A phenylalanine projects from a helix of the target, a DUF6869 domain-containing protein from Xanthomonadaceae, into a site that mixes nonpolar side chains with acidic ones.

The target sequence is: MEDSIDIETWANAFIELHSIEQEIDTDHPLWWAVERTFHGLRRDDAEDLWDFVLFVLGRRPNENVLSCLAAGPLEDLIAYDGKYFIDRIELLVLHDPAFKHLLGGVWQNQTPSDIWSRVEQCRGAAW

The starting binder is a nanobody: AVQLQASGGGFVQPGGSLRLSCAASGFTIRYFDIGWFRQAPGKEREFVSSIRAMGGYTNYADSVKGRFTISRDNSKNTVYLQMNSLRAEDTATYYCAKSLSPFPRGSYSYWGQGTQVTVSS

Co-folded model of the target and the binder:
Amino acid sequence: MEDSIDIETWANAFIELHSIEQEIDTDHPLWWAVERTFHGLRRDDAEDLWDFVLFVLGRRPNENVLSCLAAGPLEDLIAYDGKYFIDRIELLVLHDPAFKHLLGGVWQNQTPSDIWSRVEQCRGAAW
Amino acid sequence: AVQLQASGGGFVQPGGSLRLSCAASGFTIRYFDIGWFRQAPGKEREFVSSIRAMGGYTNYADSVKGRFTISRDNSKNTVYLQMNSLRAEDTATYYCAKSLSPFPRGSYSYWGQGTQVTVSS
Repeated sequence: MEDSIDIETWANAFIELHSIEQEIDTDHPLWWAVERTFHGLRRDDAEDLWDFVLFVLGRRPNENVLSCLAAGPLEDLIAYDGKYFIDRIELLVLHDPAFKHLLGGVWQNQTPSDIWSRVEQCRGAAW
Repeated sequence: AVQLQASGGGFVQPGGSLRLSCAASGFTIRYFDIGWFRQAPGKEREFVSSIRAMGGYTNYADSVKGRFTISRDNSKNTVYLQMNSLRAEDTATYYCAKSLSPFPRGSYSYWGQGTQVTVSS
């Protein structure tokens, strides 16, 4: 069952999917990783999605992957669960330059304004 | 086969309203960004509006902000563009398109034939 926790396998699939700009649809052999990412936003798996974001970032992936990581799962975590993660985000930014950079690729989306102002105050340059 | 069918265009007087529909087949719109673009004769295609997958975050070109509203109905696999306070310069063929992948920045495909909007007194 692809919902089982193996963050490394999930992260590797995400990196493979997004290392180049390409069309990705439901017929792609790695489509399960897309669904896993969206599924994490809809259940008590937000902690797994957070760990997934950090695992992918730790692999020091290319700019295409970073763009997708910021614009997809990180932005959605902040938009849907920002109240829960914002303290951790602020602390992590203080000592992780890669995360601070990644956060610059996040758009407000549906993020409540009080959470978004805190994100803006701690992130690096917007990109 | 992935297809996007824009409809709802027509003739309208300045100040009037139209609602465009973008019906998708061959994929579910839930996971993709959907954008509206327009092209007047002799001009380049320009961005009008977009709506993000999932949460439905919306973007608008400055020329249409406050007048146009994009929305989506995942159960009908359809995106809408409500166009109010129409002006002559809104006259164009309107196209909808989907992002290439679920987590994109910028690339759109599957443009279809579009639907004509003509605003004239």

All structures and binding outcomes here are computed rather than measured. Residues are numbered sequentially along each chain, not by an antibody scheme.

That phenylalanine, target Phe38, meets all three binding loops of the nanobody: Tyr31 in CDR1, Met54 in CDR2, and Pro102 and Phe103 in CDR3. The starting design serves as the first running best.

The first candidate makes a change in CDR3, p.Ser101Arg, and predicted binding is about the same. Serine rests against target Ile24, and arginine keeps that contact while reaching Glu21, though without a salt bridge. Binder Phe103 meanwhile loses target His18, so gain and loss may cancel. Serine stays.

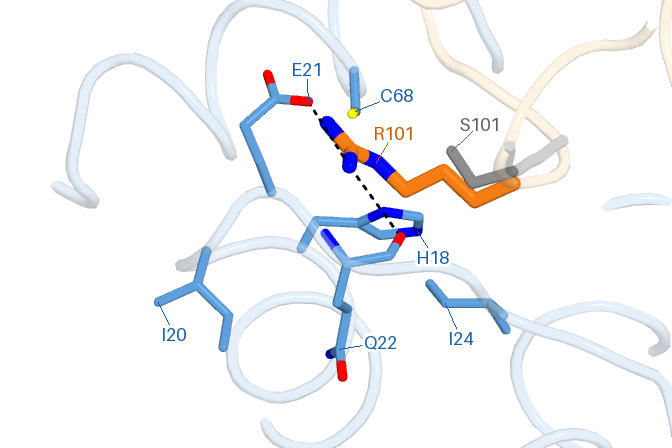
The change p.Ser101Arg, with the old side chain gray, the new one orange, and target residues including Glu21 and Ile24 blue. In every panel, a dashed line is a polar contact in that particular model; some don't hold up in repeat predictions, and the text doesn't count them.

Given p.Arg105Phe in CDR3, predicted binding stays roughly level. Arginine lies against target Ala71 and Trp107, forms a salt bridge with Glu75 and hydrogen-bonds to the Gly105 backbone. Phenylalanine settles instead against target Glu21, Asn64 and Cys68, which may compensate. Arginine is retained.

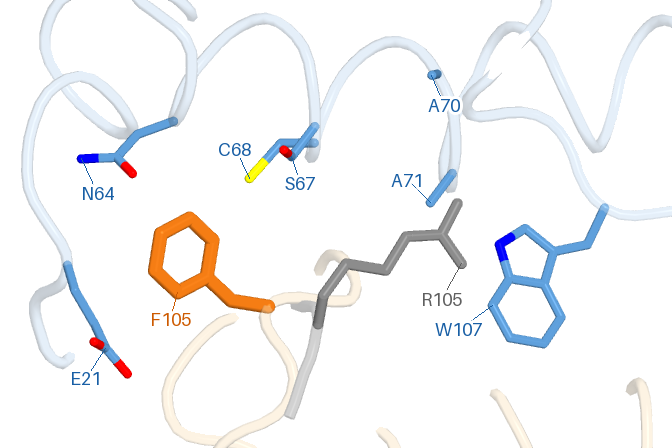
The change p.Arg105Phe, with target Glu21, Asn64, Cys68 and Trp107.

For p.Pro104Phe, modelled affinity is higher than that of the running best. This CDR3 proline only grazes target Ala71, whereas phenylalanine lies against Glu21. A larger contact surface or a freer backbone could account for the gain, and the change is carried forward.

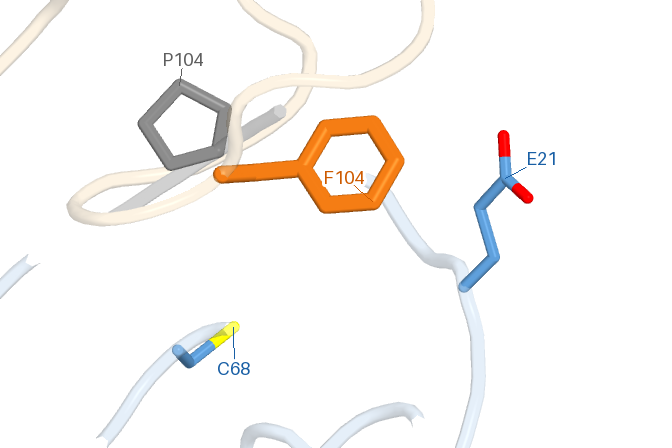
The change p.Pro104Phe, beside target Glu21 and Cys68.

Prediction places p.Arg52Lys + p.Leu100Tyr + p.Ser107His above the running best. In CDR2, Lys52 keeps arginine's bonds to target Glu75 and the Ala71 backbone, but drops a salt bridge to Asp76. In CDR3, Tyr100 gives up target Glu21 and forms a backbone hydrogen bond with Ile24, while binder His107 adds packing to the hydrogen bond serine made with Glu21. No single change can take the credit, and all three are kept.

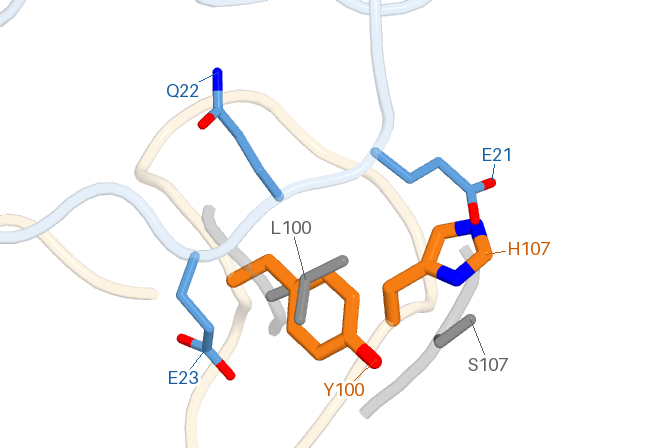
The changes p.Leu100Tyr + p.Ser107His, with target Glu21, Gln22 and Glu23.

Should p.Arg105His + p.Tyr110Leu be made in CDR3, recognition of the target is expected to deteriorate sharply. Histidine still touches target Ala71 and Trp107 but lacks arginine's bonds to Glu75 and Gly105. Leucine loses only tyrosine's faint contact with target Glu23. The shorter, mostly neutral histidine is the likelier cause, and neither change is adopted.

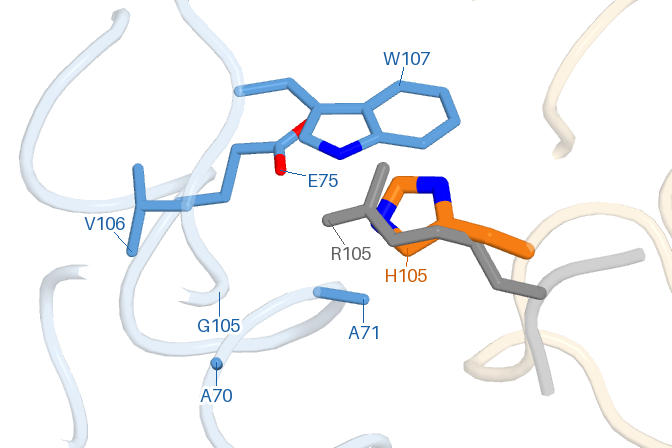
The change p.Arg105His, with target Ala71, Glu75, Gly105 and Trp107.

It seems from the model that p.Gly55Leu + p.Tyr100Leu binds more strongly than the running best. In CDR2, glycine's backbone hydrogen bond to target Tyr80 gives way to leucine packing against Leu41 and Asp76, plausibly burying more nonpolar surface. Binder position 100 returns to leucine, trading target Gln22 for Glu21 and keeping the backbone bond to Ile24. The pair goes forward, its separate effects unresolved.

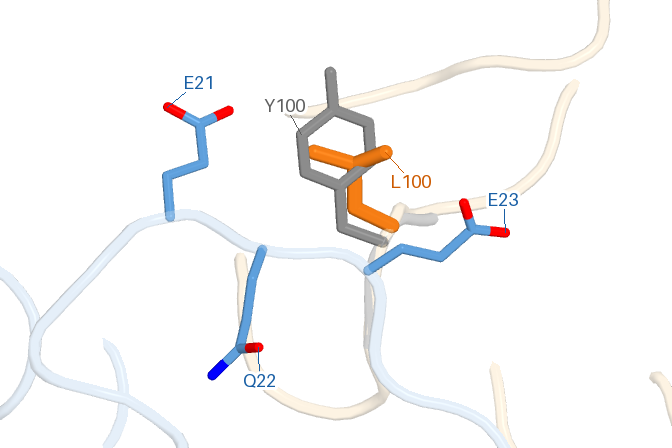
The change p.Tyr100Leu, beside target Glu21, Gln22 and Glu23.

The next candidate carries p.Phe103Pro + p.Arg105Phe, and the predicted outcome is a steep decline. Binder Phe103 normally nestles among target Phe14, His18, Val34, Thr37, Phe38, Cys68, Gly72 and Pro73, a largely nonpolar pocket between helices. Its ring is removed along with the charge that pairs with target Glu75. The model cannot place this binder reliably, and the candidate is dropped.

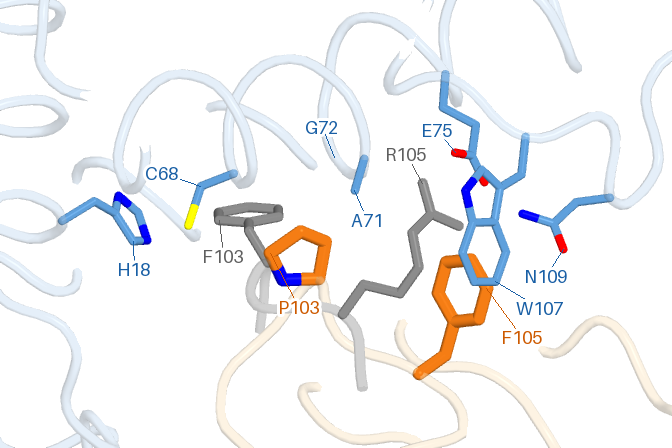
The changes p.Phe103Pro + p.Arg105Phe, with target His18, Cys68, Glu75 and Trp107.

With p.Leu55Val + p.Phe103Pro + p.His107Pro, predicted binding drops heavily. The original side chains contact target Leu41, the pocket and Glu21, respectively, but the new complex is too uncertain to read. This candidate, also discarded, shares Pro103 with the previous one, which casts suspicion on that change.

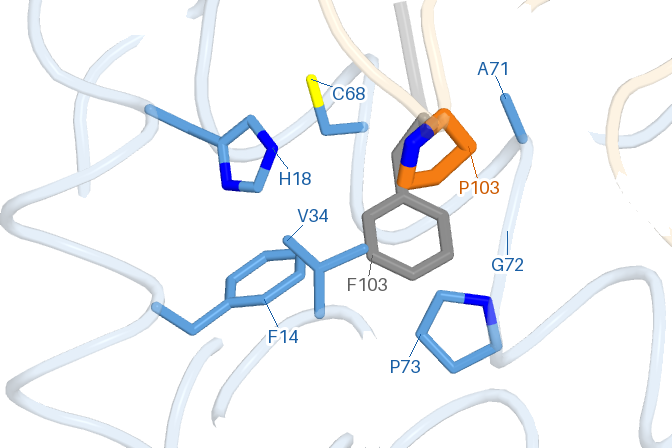
The change p.Phe103Pro, among target Phe14, His18, Val34 and Pro73.

For p.Phe103Asp alone, computed affinity is far lower than that of the running best. Again no dependable binding arrangement emerges, but here the effect belongs to one position. Aspartate probably underfills the pocket, and burying its charge would mean shedding tightly held water. Phenylalanine stays.

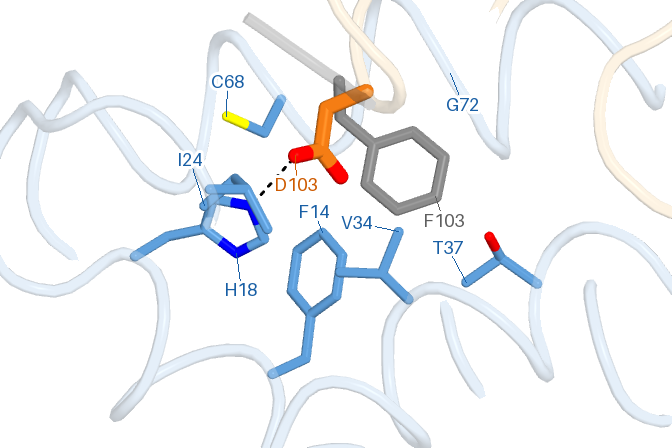
The change p.Phe103Asp, among target Phe14, His18, Val34 and Thr37.

Modelling puts p.Phe104His + p.Arg105Lys far below the running best. Histidine loses phenylalanine's hold on target Glu21 and Cys68 and finds no lasting partner. Lysine keeps target Ala71, Trp107 and Gly105 and adds a hydrogen bond to the Trp127 backbone, but misses Glu75. Either loss could matter, and both changes are set aside.

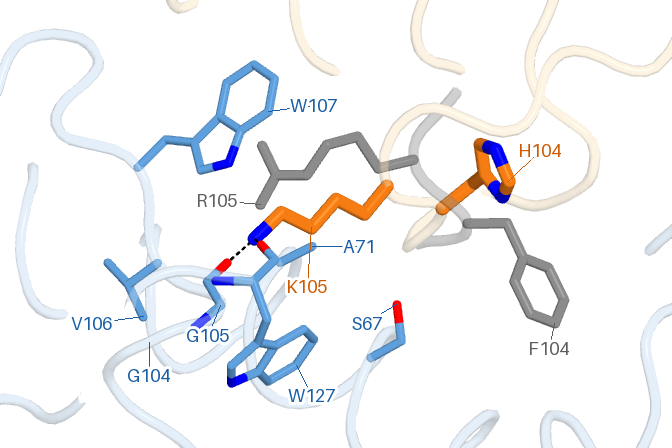
The changes p.Phe104His + p.Arg105Lys, with target Ala71, Gly105, Trp107 and Trp127.

If p.Ser101Arg + p.Phe103Gly + p.Phe104Trp is introduced, recognition is predicted to deteriorate greatly. Binder Arg101 adds hydrogen bonds to the target backbone at His18, Ile20 and Gln22, and binder Trp104 preserves the contacts with Glu21 and Cys68. Glycine, however, merely brushes the pocket's edge. The new bonds apparently cannot replace the missing ring, and the running best stands.

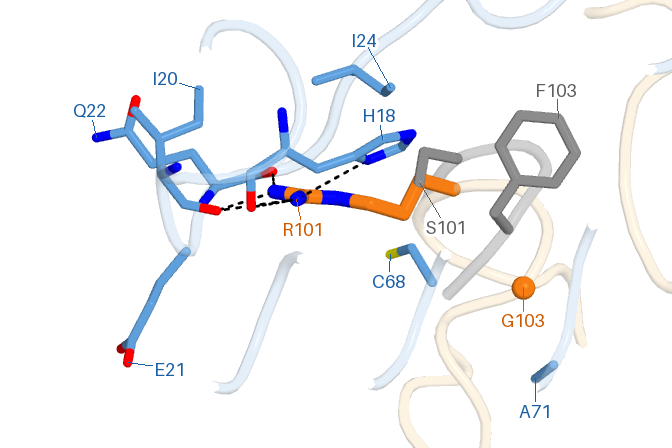
The changes p.Ser101Arg + p.Phe103Gly, with target His18, Ile20, Gln22 and Cys68.

The p.Gly26Asn + p.Phe32Lys + p.Leu55His candidate appears in the model to bind far less strongly than the running best. In CDR1, both changes give up contact with target Asp25, already faint for glycine, although Lys32 gains a salt bridge to Glu23 and a hydrogen bond to the Ile24 backbone. Binder His55 replaces leucine's packing with a hydrogen bond to target Asp76. Trading packing for polar bonds may be costly here, and none of the changes is kept.

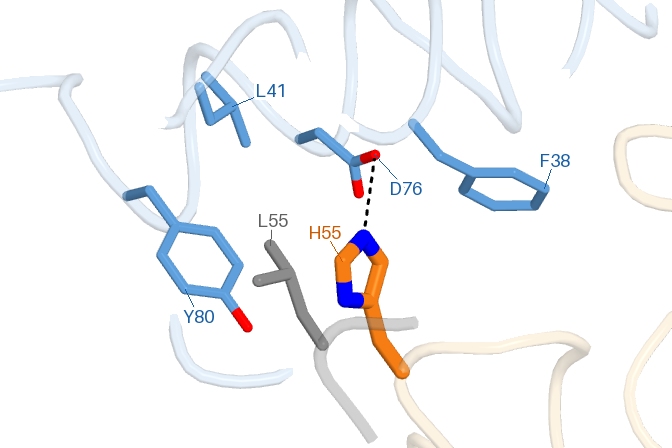
The change p.Leu55His, with target Phe38, Leu41, Asp76 and Tyr80.

A single change is made in CDR3, p.Pro102Trp, and the computed outcome is a large decline. Proline sits against target Trp31, Val34 and Phe38. Tryptophan leaves Trp31 and spreads onto Thr37, Gly72 and Pro73, while binder Phe103 loses target Val34 and Thr37. The two aromatic side chains seem to compete for one pocket, so proline remains.

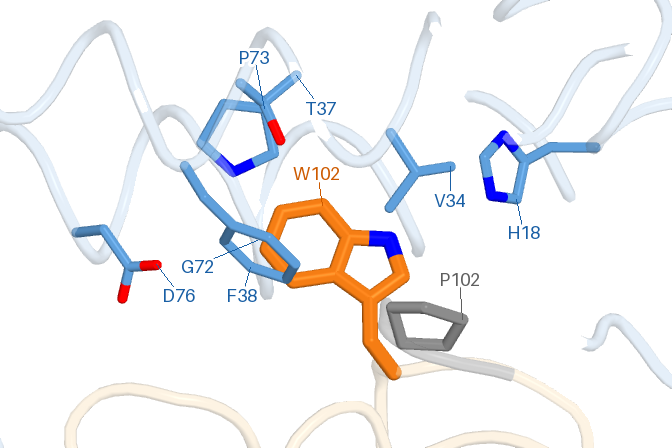
The change p.Pro102Trp, among target Val34, Thr37, Phe38 and Pro73.

Given p.Leu55Phe in CDR2, modelled binding drops. The ring keeps leucine's contacts with target Leu41 and Asp76 and adds Tyr80, so the contacts do not explain the decline. Touching more of the target need not mean fitting it better, and leucine is retained.

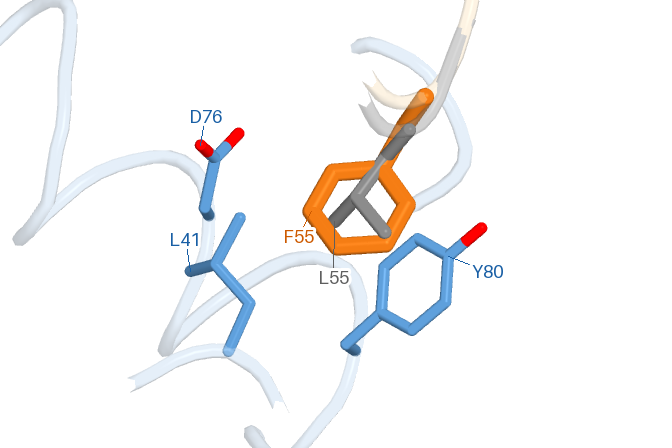
The change p.Leu55Phe, beside target Leu41, Asp76 and Tyr80.

For p.Ala53Pro + p.Phe103Gly + p.His107Pro, predicted affinity is much lower than that of the running best. In CDR2, Pro53 reaches target Phe38, where alanine had no stable contact. Binder Pro107 touches target Glu21 without histidine's hydrogen bond, and binder Gly103 only skims the pocket. The absent ring is again the likeliest cause, and the candidate is dropped.

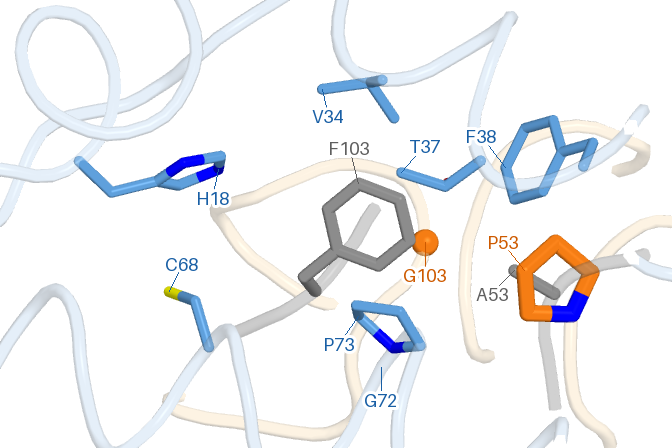
The changes p.Ala53Pro + p.Phe103Gly, with target Val34, Phe38 and Gly72.

Prediction places p.Arg105Lys far below the running best. Lysine keeps only target Ala71, losing the Glu75 salt bridge, the Gly105 hydrogen bond and the Trp107 contact. Positive charge alone seems insufficient: arginine's longer reach and flat guanidinium group may let it serve these partners together. Phenylalanine was tolerated here, but in an earlier background and with different partners. Arginine stays.

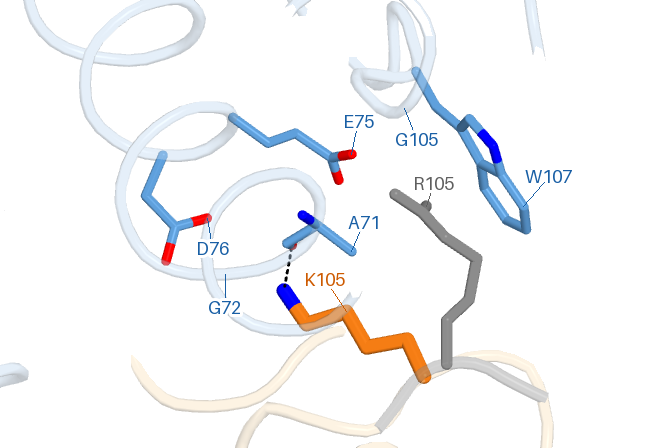
The change p.Arg105Lys, with target Ala71, Glu75, Gly105 and Trp107.

The best design overall carries p.Arg52Lys + p.Gly55Leu + p.Pro104Phe + p.Ser107His. Its interface is modelled with confidence, and it is predicted to bind far better than the start.

Its sequence is: AVQLQASGGGFVQPGGSLRLSCAASGFTIRYFDIGWFRQAPGKEREFVSSIKAMLGYTNYADSVKGRFTISRDNSKNTVYLQMNSLRAEDTATYYCAKSLSPFFRGHYSYWGQGTQVTVSS

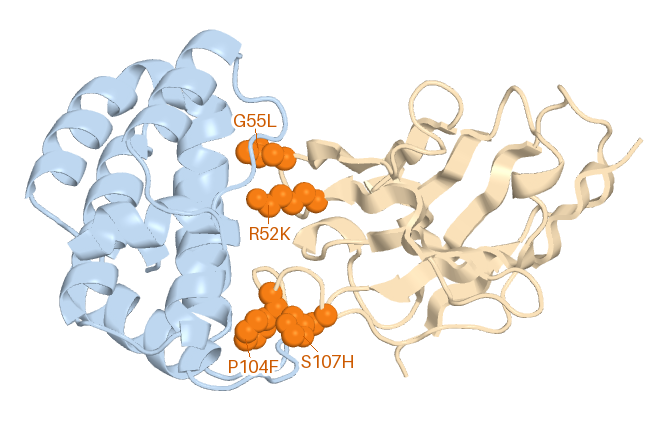
The final complex, with the target pale blue, the binder pale orange, and side chains that differ from the start as orange spheres.

Against this target, the predictions favor a binder whose Phe103 fills the pocket between the helices, flanked by a compact Pro102 and by Phe104 against target Glu21 and Cys68. Around that core, they favor binder Arg105 and Lys52 pairing with target Glu75, binder Leu55 against target Leu41, and binder His107 and the Leu100 backbone hydrogen-bonding to target Glu21 and Ile24, respectively. Support for Lys52, Leu100 and His107 comes only from combined changes. The choices to avoid in the binder are small or charged residues at 103, tryptophan at 102, an aromatic ring at 55, and lysine or probably histidine as a substitute for arginine at 105.